Side-chain changes in a minibinder against Immunity protein 8

The target was Immunity protein 8 from Rugosimonospora, possibly a single domain of it.

Target sequence: MRHELLRRHRMPADCVFTLWLDFGAGRDRDEIDFTEFYDYPSRADKDGREYAYSVYVPARDLNRLVDALGRRCGQQPPEPDPRDTLVACFRALVDRGDLGDHLAIEGNVRALRSWLDEAGIGHREGRWAWFDSD

Starting binder, 94 residues: MSEENREELRKLMYKFADELAKMVEEGKSKEEIFAKIQEQMRKIKKWLKKKGVPAKKLDLAQAGATLNYLVSYYPDPTAEDFKFAFDKLLDDLQ

Predicted structure:
Amino acid sequence: MRHELLRRHRMPADCVFTLWLDFGAGRDRDEIDFTEFYDYPSRADKDGREYAYSVYVPARDLNRLVDALGRRCGQQPPEPDPRDTLVACFRALVDRGDLGDHLAIEGNVRALRSWLDEAGIGHREGRWAWFDSD
Amino acid sequence: MSEENREELRKLMYKFADELAKMVEEGKSKEEIFAKIQEQMRKIKKWLKKKGVPAKKLDLAQAGATLNYLVSYYPDPTAEDFKFAFDKLLDDLQ
Repeated sequence: MRHELLRRHRMPADCVFTLWLDFGAGRDRDEIDFTEFYDYPSRADKDGREYAYSVYVPARDLNRLVDALGRRCGQQPPEPDPRDTLVACFRALVDRGDLGDHLAIEGNVRALRSWLDEAGIGHREGRWAWFDSD
Repeated sequence: MSEENREELRKLMYKFADELAKMVEEGKSKEEIFAKIQEQMRKIKKWLKKKGVPAKKLDLAQAGATLNYLVSYYPDPTAEDFKFAFDKLLDDLQ
């Protein structure tokens, strides 16, 4: 299930900016997907471009990720499913401006990757770019 | 979306998954496969528009990113791996 963490209309670029968290990504549905998505209409970008920048974390590291993010945003109330605790952690980070307020391209995935590196949590990157130039 | 249109789209997506798996088997470069994924996703978007099936940009982008991710990090992704990404998109469509 994909969780929308943030949606903002950014001016003057006229970009619809989205952050999402999804579970069950990857080959065996065993990856956690954090994605930063930019949607530029044709008027704001001559090509009408879309960009997605993703961080994938193995589901086996879920508890480590909850712990690392909880140390940054304050411990969230535990849920019966630790995936719901993780969603709460990400939402808390967004509410604090620790995610979502990085205006540079890839700024939010870079912040997350930095925290994962500090915590020793392995991760992989994904990218998508769609150019509507035709 | 009608069940007829859903089945037609599934067949198209599964054909595309087989094409990607064949390119992997043939040893095509990652760049060549990424370009094919771009082409396939554009054809899906065009098909959806032609049939009047609404699609969220987020769903299409996630599908493309997932296909690219499979190519980038798995040494021998199979047709089944690519079908997983397309099945998720198909489930997200109404």

All structures and binding effects described here are computed predictions that await testing in the laboratory.

For binding to the target, Ala61Met/Asp76Ser was predicted to be detrimental compared with the starting design, which served as the reference. In binder helix 3, Ala61 had touched target Phe37, and methionine extended this to Trp20, Ala52 and Trp128. However, the binder loop lost its backbone hydrogen bond from position 76 to target Arg27. Binder Lys57 also stopped packing against target Glu50, and the salt bridge from binder Asp92 to target Arg2 disappeared. These losses may have outweighed the added hydrophobic contact.

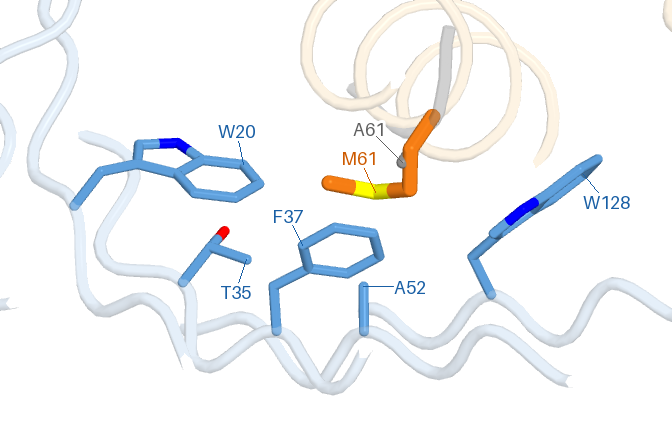
Ala61Met near target Trp20, Phe37, Ala52 and Trp128, with the old side chain in gray, the new one in orange and target residues in blue. Only one of the repeated predictions is pictured each time, with dashes for its possible hydrogen bonds; the text counts only contacts that most of the models share.

Leu60Tyr/Lys88Phe probably made a far worse binder, according to the prediction, and could not be placed reliably on the target. Leu60, in helix 3, had rested against target Trp130, while Lys88, in helix 4, had paired with target Asp22 despite the like charge of nearby Arg2. Phenylalanine cannot form that salt bridge, and tyrosine may have been too bulky beside the tryptophan.

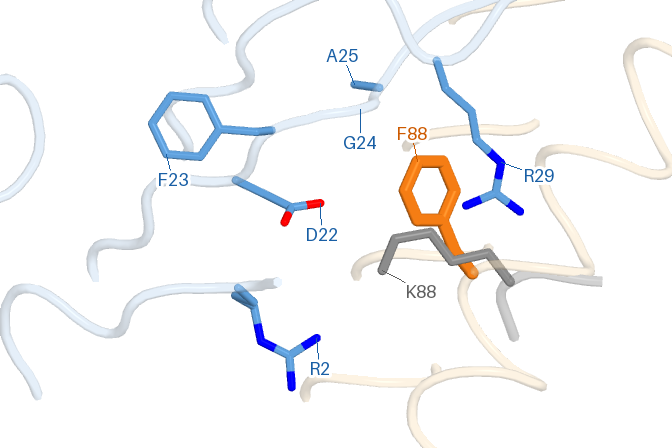
Lys88Phe near target Arg2, Asp22 and Arg29.

Gln62Met/Tyr69Glu was likely a large setback for predicted binding, leaving the binder's position uncertain. Both sites lay in helix 3. Gln62 had hydrogen-bonded to target Arg2, Asp22 and Asp33, a role that methionine cannot fill. Tyr69 had lain against target Gly26, Glu31, Tyr56 and Arg124 and hydrogen-bonded to Glu31. Glutamate removed the ring and would have set a negative charge beside that acid.

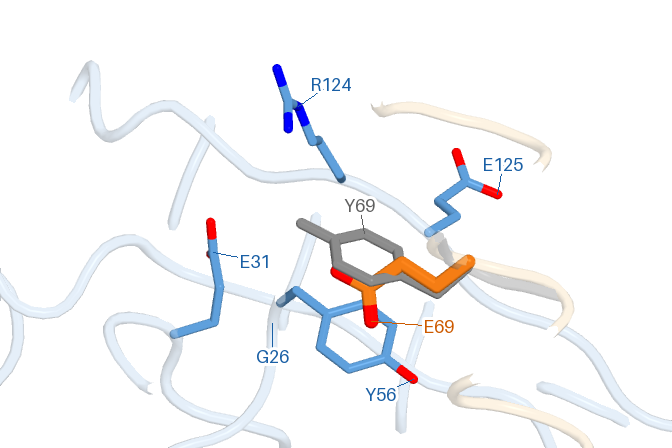
Tyr69Glu, overlaid on the reference pose, near target Glu31, Tyr56 and Arg124.

When Gln38Trp/Leu60Asn was applied, predicted binding fell sharply and no dependable complex emerged. Gln38, in binder helix 2, had contacted target Trp128 and hydrogen-bonded to the backbone of Ala129. A tryptophan might have crowded this strand, while the polar Asn60 would have been a poorer partner than leucine for target Trp130.

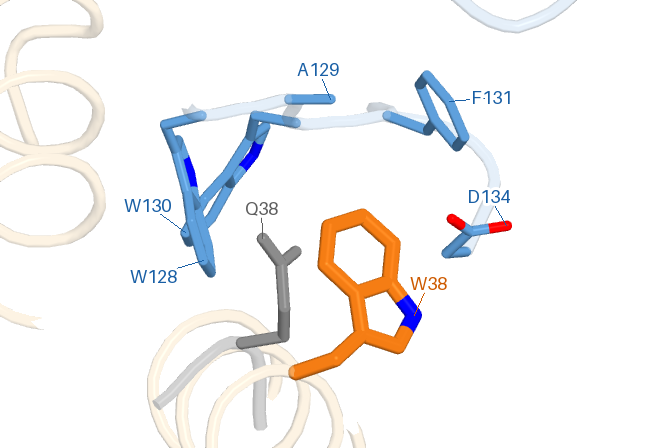
Gln38Trp near target Trp128, Ala129 and Trp130.

After Lys45Val/Tyr69Ile, the binder showed a large predicted loss of affinity relative to the reference, and its placement was unresolved. Lys45, in helix 2, had lain along target Trp130, which the shorter valine might not reach. Isoleucine kept position 69 hydrophobic but offered neither a flat ring nor a hydroxyl for target Glu31.

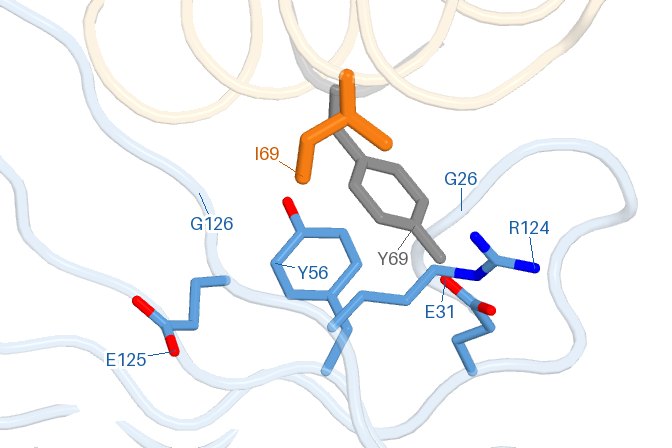
Tyr69Ile near target Gly26, Glu31, Tyr56 and Arg124.

For binding, Tyr74Trp/Lys88His was predicted to be strongly detrimental, with no trustworthy arrangement of the two chains. Tyr74, in a binder loop, had packed against target Arg27, where a larger ring might fit differently. Histidine is shorter than lysine and mostly uncharged, so it probably could not maintain the salt bridge to target Asp22.

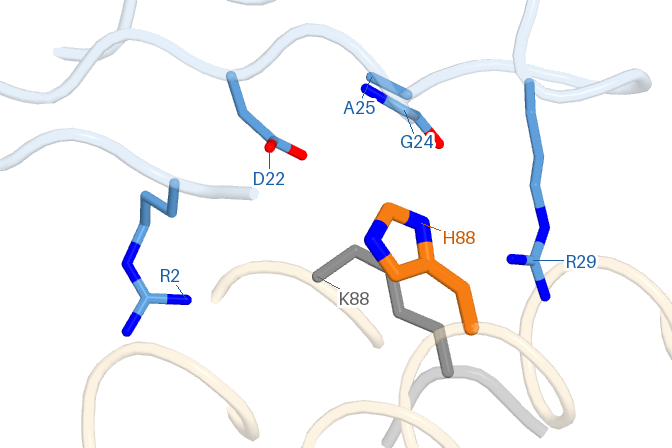
Lys88His near target Arg2, Asp22 and Arg29.

Ala61Lys/Asn68Phe was modelled as probably a much worse binder, without a well-defined binding mode. Lysine brought a long, charged side chain to the site where alanine had met target Phe37. Further along helix 3, Asn68 had contacted target Trp128 and hydrogen-bonded to the backbone of Arg127, a bond unavailable to phenylalanine. Either change could have been responsible.

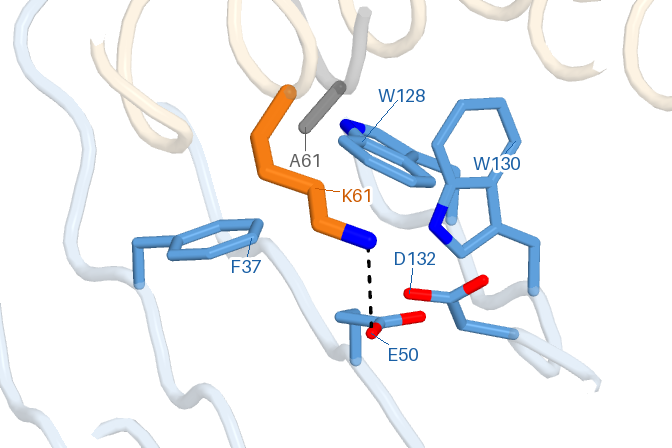
Ala61Lys near target Phe37, Glu50, Trp128 and Trp130.

Leu58Met/Tyr73Lys was likely a wash for predicted binding, and the reference was retained. In helix 3, Met58 covered target Thr18, Trp20 and Phe37 as leucine had. Lys73 preserved the tyrosine's packing against target Arg124 and Glu125, but the hydrogen bond to the Glu125 backbone gave way to one from the binder backbone to Arg124. Binder Arg42 lost its packing against target Trp130. Similar coverage at both changed sites may explain the tolerance.

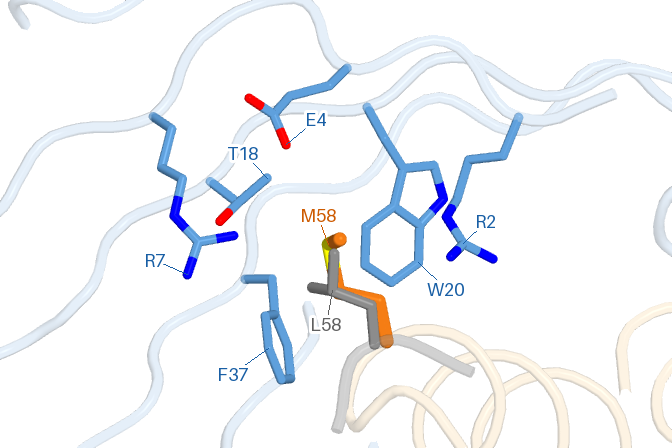
Leu58Met near target Thr18, Trp20 and Phe37.

With Ala61Tyr/Asn68Arg applied, computed binding went down steeply and the complex could not be modelled with confidence. Tyrosine required far more room than alanine next to target Phe37. Arginine can donate hydrogen bonds, but its length may have prevented it from meeting the backbone of target Arg127 as Asn68 had.

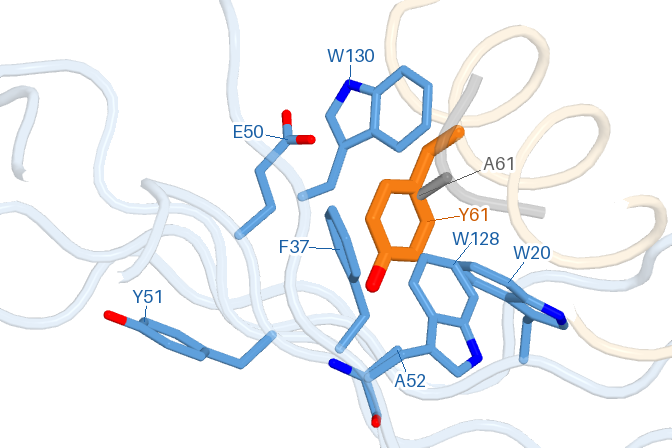
Ala61Tyr near target Trp20, Phe37, Trp128 and Trp130.

After Leu58Ser/Ala61Met, predicted affinity was lower than that of the reference. Ser58 stayed against target Trp20 and hydrogen-bonded to Arg2, but gave up Thr18 and Phe37. Met61 again reached target Trp20, Phe37, Ala52 and Trp128. Binder Tyr74 gained a hydrogen bond to target Arg124, whereas binder Arg42 lost its packing against target Trp130. The bridge from binder Asp92 to target Arg2 broke in both Met61 mutants, hinting that the larger side chain shifted the binder, although it was never tested alone.

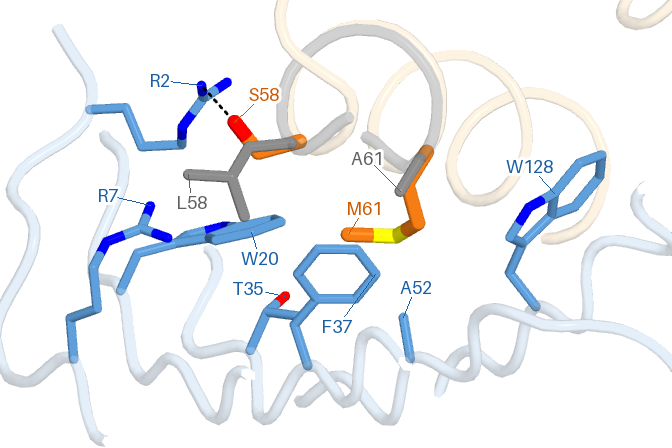
Leu58Ser/Ala61Met near target Arg2, Trp20, Phe37, Ala52 and Trp128.

For target binding, Tyr69Asp/Tyr74Trp was computed to be highly detrimental, and the binder found no convincing position. Aspartate lacked the ring that had covered target Gly26, Tyr56 and Arg124, and would be expected to repel Glu31. The effect of Trp74 beside target Arg27 could not be separated from this.

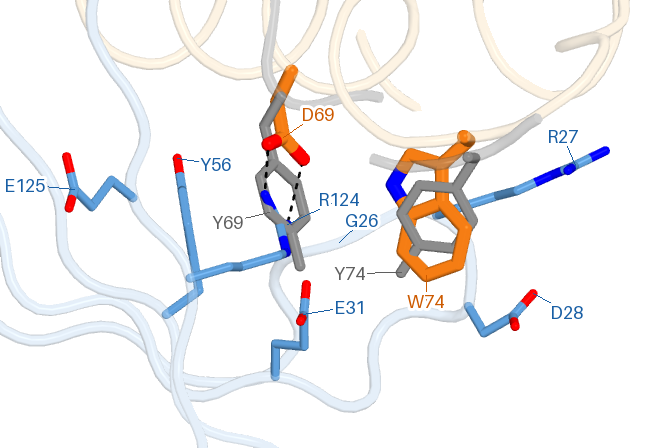
Tyr69Asp/Tyr74Trp near target Arg27, Glu31, Tyr56 and Arg124.

Arg42Phe/Lys88Arg was probably neutral, as predicted, and did not replace the reference. In helix 2, Phe42 kept the contact with target Trp130 but lost the arginine's hydrogen bond to the backbone of Phe131. Arg88 reproduced both the salt bridge to target Asp22 and the proximity to Arg2. Set beside the phenylalanine and histidine mutants, this suggested that position 88 benefits from a long, positive side chain.

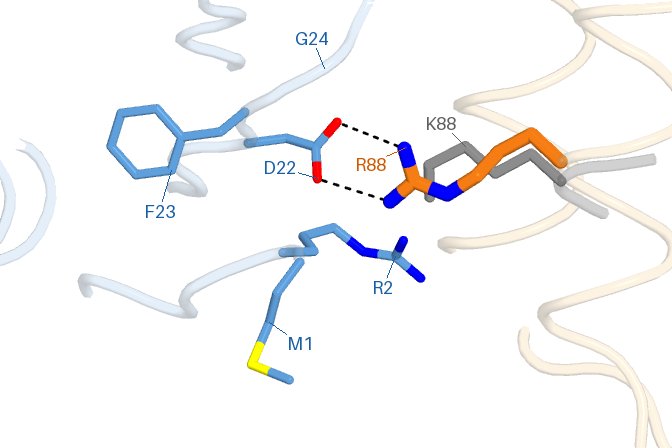
Lys88Arg near target Arg2 and Asp22.

Gln62Asp/Phe84Met was likely a major setback in computed binding. Asp62 formed a salt bridge with target Arg2, but faced the like charges of Asp22 and Asp33, to which glutamine had hydrogen-bonded, and no longer packed against Trp20. A neutral amide seemed better suited to this mixture of charges. In helix 4, Met84 only grazed the target loop where Phe84 had pressed against Arg29. Binder Leu58 and Asp81 also lost their packing against target Thr18 and Arg27, respectively.

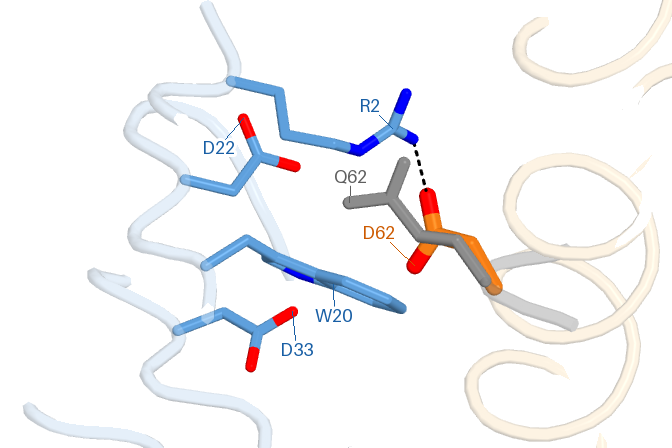
Gln62Asp near target Arg2, Trp20, Asp22 and Asp33.

When Leu58Val/Asp81Phe was introduced, predicted binding dropped greatly and the docking became unreliable. Valine had less reach than leucine toward target Thr18, Trp20 and Phe37. Asp81, in helix 4, had formed a salt bridge with target Arg27, and removing that charge may have loosened the binder's hold on the target loop.

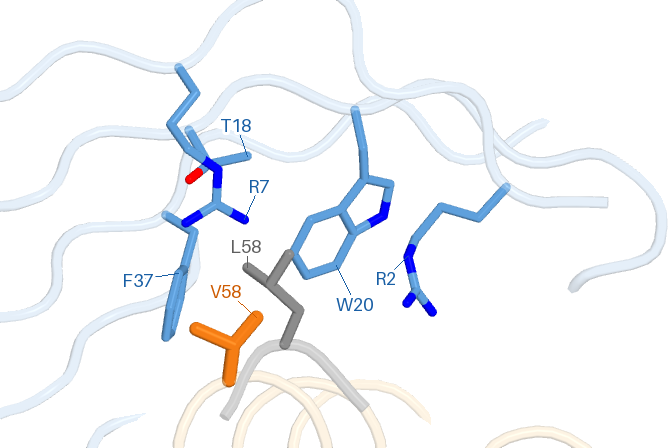
Leu58Val, overlaid on the reference pose, near target Thr18, Trp20 and Phe37.

After Leu58Phe/Asp76Tyr, the binder showed a predicted loss of affinity against the reference. Phe58 retained target Trp20 and Phe37 and exchanged Thr18 for Arg2, while binder Phe84 gained contact with target Gly26. Tyr76 merely brushed target Arg27, and the backbone hydrogen bond was lost, as with Ser76. An acidic residue may help hold this binder loop near the arginine.

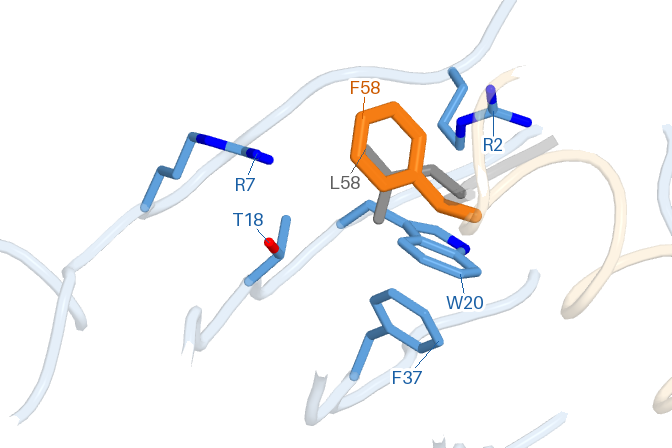
Leu58Phe near target Arg2, Thr18, Trp20 and Phe37.

For binding, Ala65Tyr/Pro77Trp was predicted to be severely detrimental, with the binder's orientation left in doubt. Ala65, in helix 3, had only lightly touched target Ser54, Tyr56, Arg127 and Trp128, and the loop residue Pro77 had just skimmed Arg27. Little direct contact was at stake, so crowding by the large rings or a change in loop shape was a plausible cause.

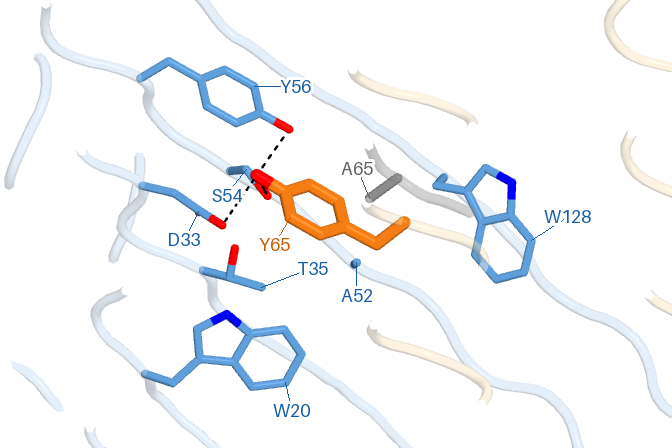
Ala65Tyr near target Trp20, Ser54, Tyr56 and Trp128.

Gln38Met/Leu58Ile probably gave a far better binder, by prediction, and became the reference. Met38 traded the glutamine's contact with target Trp128 and hydrogen bond to the Ala129 backbone for packing against Trp130, a good match for a flexible, nonpolar side chain. Ile58 met target Arg2, Trp20 and Phe37, releasing Thr18. Binder Thr66 and Lys88 gained contacts with target Gly26 and Arg29, respectively. Phe58 had touched the same residues as Ile58 in a less favorable mutant, so those contacts alone did not explain the gain, and neither change could be credited separately.

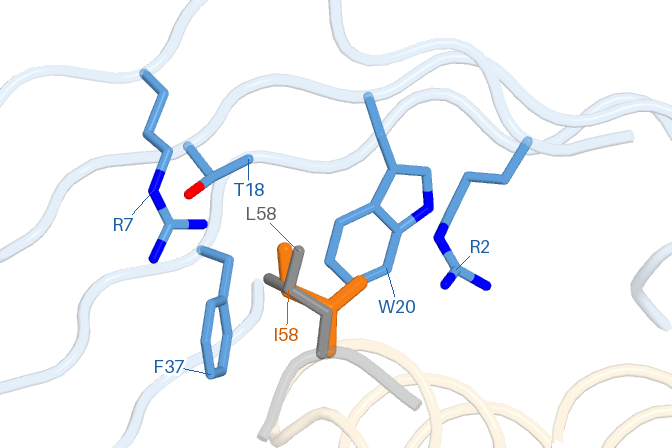
Leu58Ile near target Arg2, Thr18, Trp20 and Phe37.

Ile58Glu/Pro77Ala was likely a further improvement in predicted binding and was carried forward, with Met38, as the reference. Glu58 stayed against target Trp20 and Phe37, gave up packing against Arg2 and formed a salt bridge with Arg7. Its methylene groups could thus cover the aromatic patch while its charge reached a partner. Neither Pro77 nor Ala77 held a steady target contact, so the new bridge was the more apparent explanation, though an effect on the loop remained possible. Binder Lys57 gained contact with target Phe37. Among like-charge pairs, binder Lys88 moved clear of target Arg2, while binder Lys56 approached that arginine and binder Asp92 approached target Asp22.

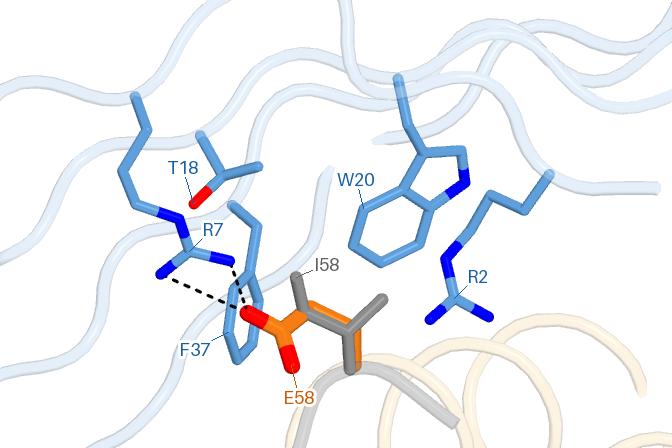
Ile58Glu near target Arg7, Trp20 and Phe37.

When Met38Lys/Tyr69His was applied to this reference, predicted binding went down sharply and no reliable complex was obtained. Met38 had by then come to lie against both target Trp128 and Trp130, and lysine put a charge on that nonpolar surface. Histidine kept a ring at position 69, but may have been too short to bond to target Glu31 while covering Tyr56 and Arg124.

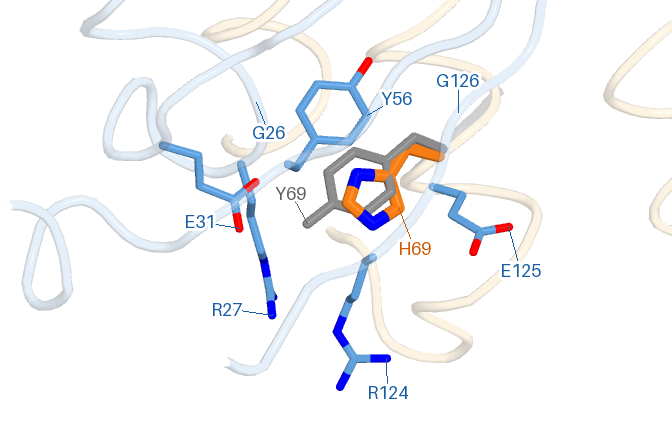
Tyr69His, overlaid on the reference pose, near target Glu31, Tyr56 and Arg124.

The best design overall carried Gln38Met/Leu58Glu/Pro77Ala relative to the start. It was predicted to bind far better than the starting design, and its interface was modelled with confidence.

Final binder sequence: MSEENREELRKLMYKFADELAKMVEEGKSKEEIFAKIMEQMRKIKKWLKKKGVPAKKEDLAQAGATLNYLVSYYPDATAEDFKFAFDKLLDDLQ

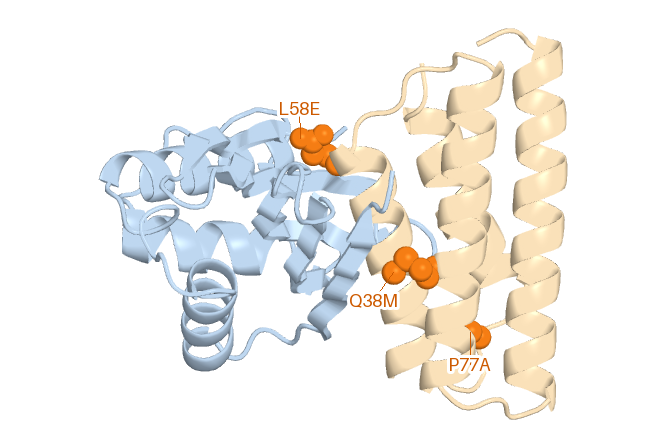
The final complex, with the target in pale blue, the binder in pale orange and side chains that differ from the start as orange spheres.

Taken together, the predictions favored a binder that covered the target's exposed aromatic residues and matched the charges around them. Because changes were made in pairs, the preference at each position remained an inference. In binder helix 2, Ile37, Met38, Met41, Arg42 and Lys45 covered target Trp128 and Trp130. Methionine was favored at position 38, and phenylalanine appeared tolerable at 42.

In binder helix 3, the predictions favored a side chain at 58 able to lie across target Trp20 and Phe37, with glutamate also reaching Arg7. They favored small residues at 61 and 65, a neutral amide at 62 for target Asp22 and Asp33, and asparagine at 68 for the target Arg127 backbone. Tyrosine was preferred at 69, where every mutant with a replacement fared far worse, whereas position 73 appeared to accept lysine.

The favored charge pairs joined binder Lys57 to target Asp39, binder Asp59 to target Arg2, and lysine or arginine at binder position 88 to target Asp22. Binder Asp81 and Asp91 paired with target Arg27 and Arg29, in a loop also contacted by binder Leu70, Tyr74 and Phe84. The predictions argued against bulky residues at binder positions 61 and 65, acids at 62 or 69, replacement of Leu60 or Asp76, and loss of the charge at 81 or 88.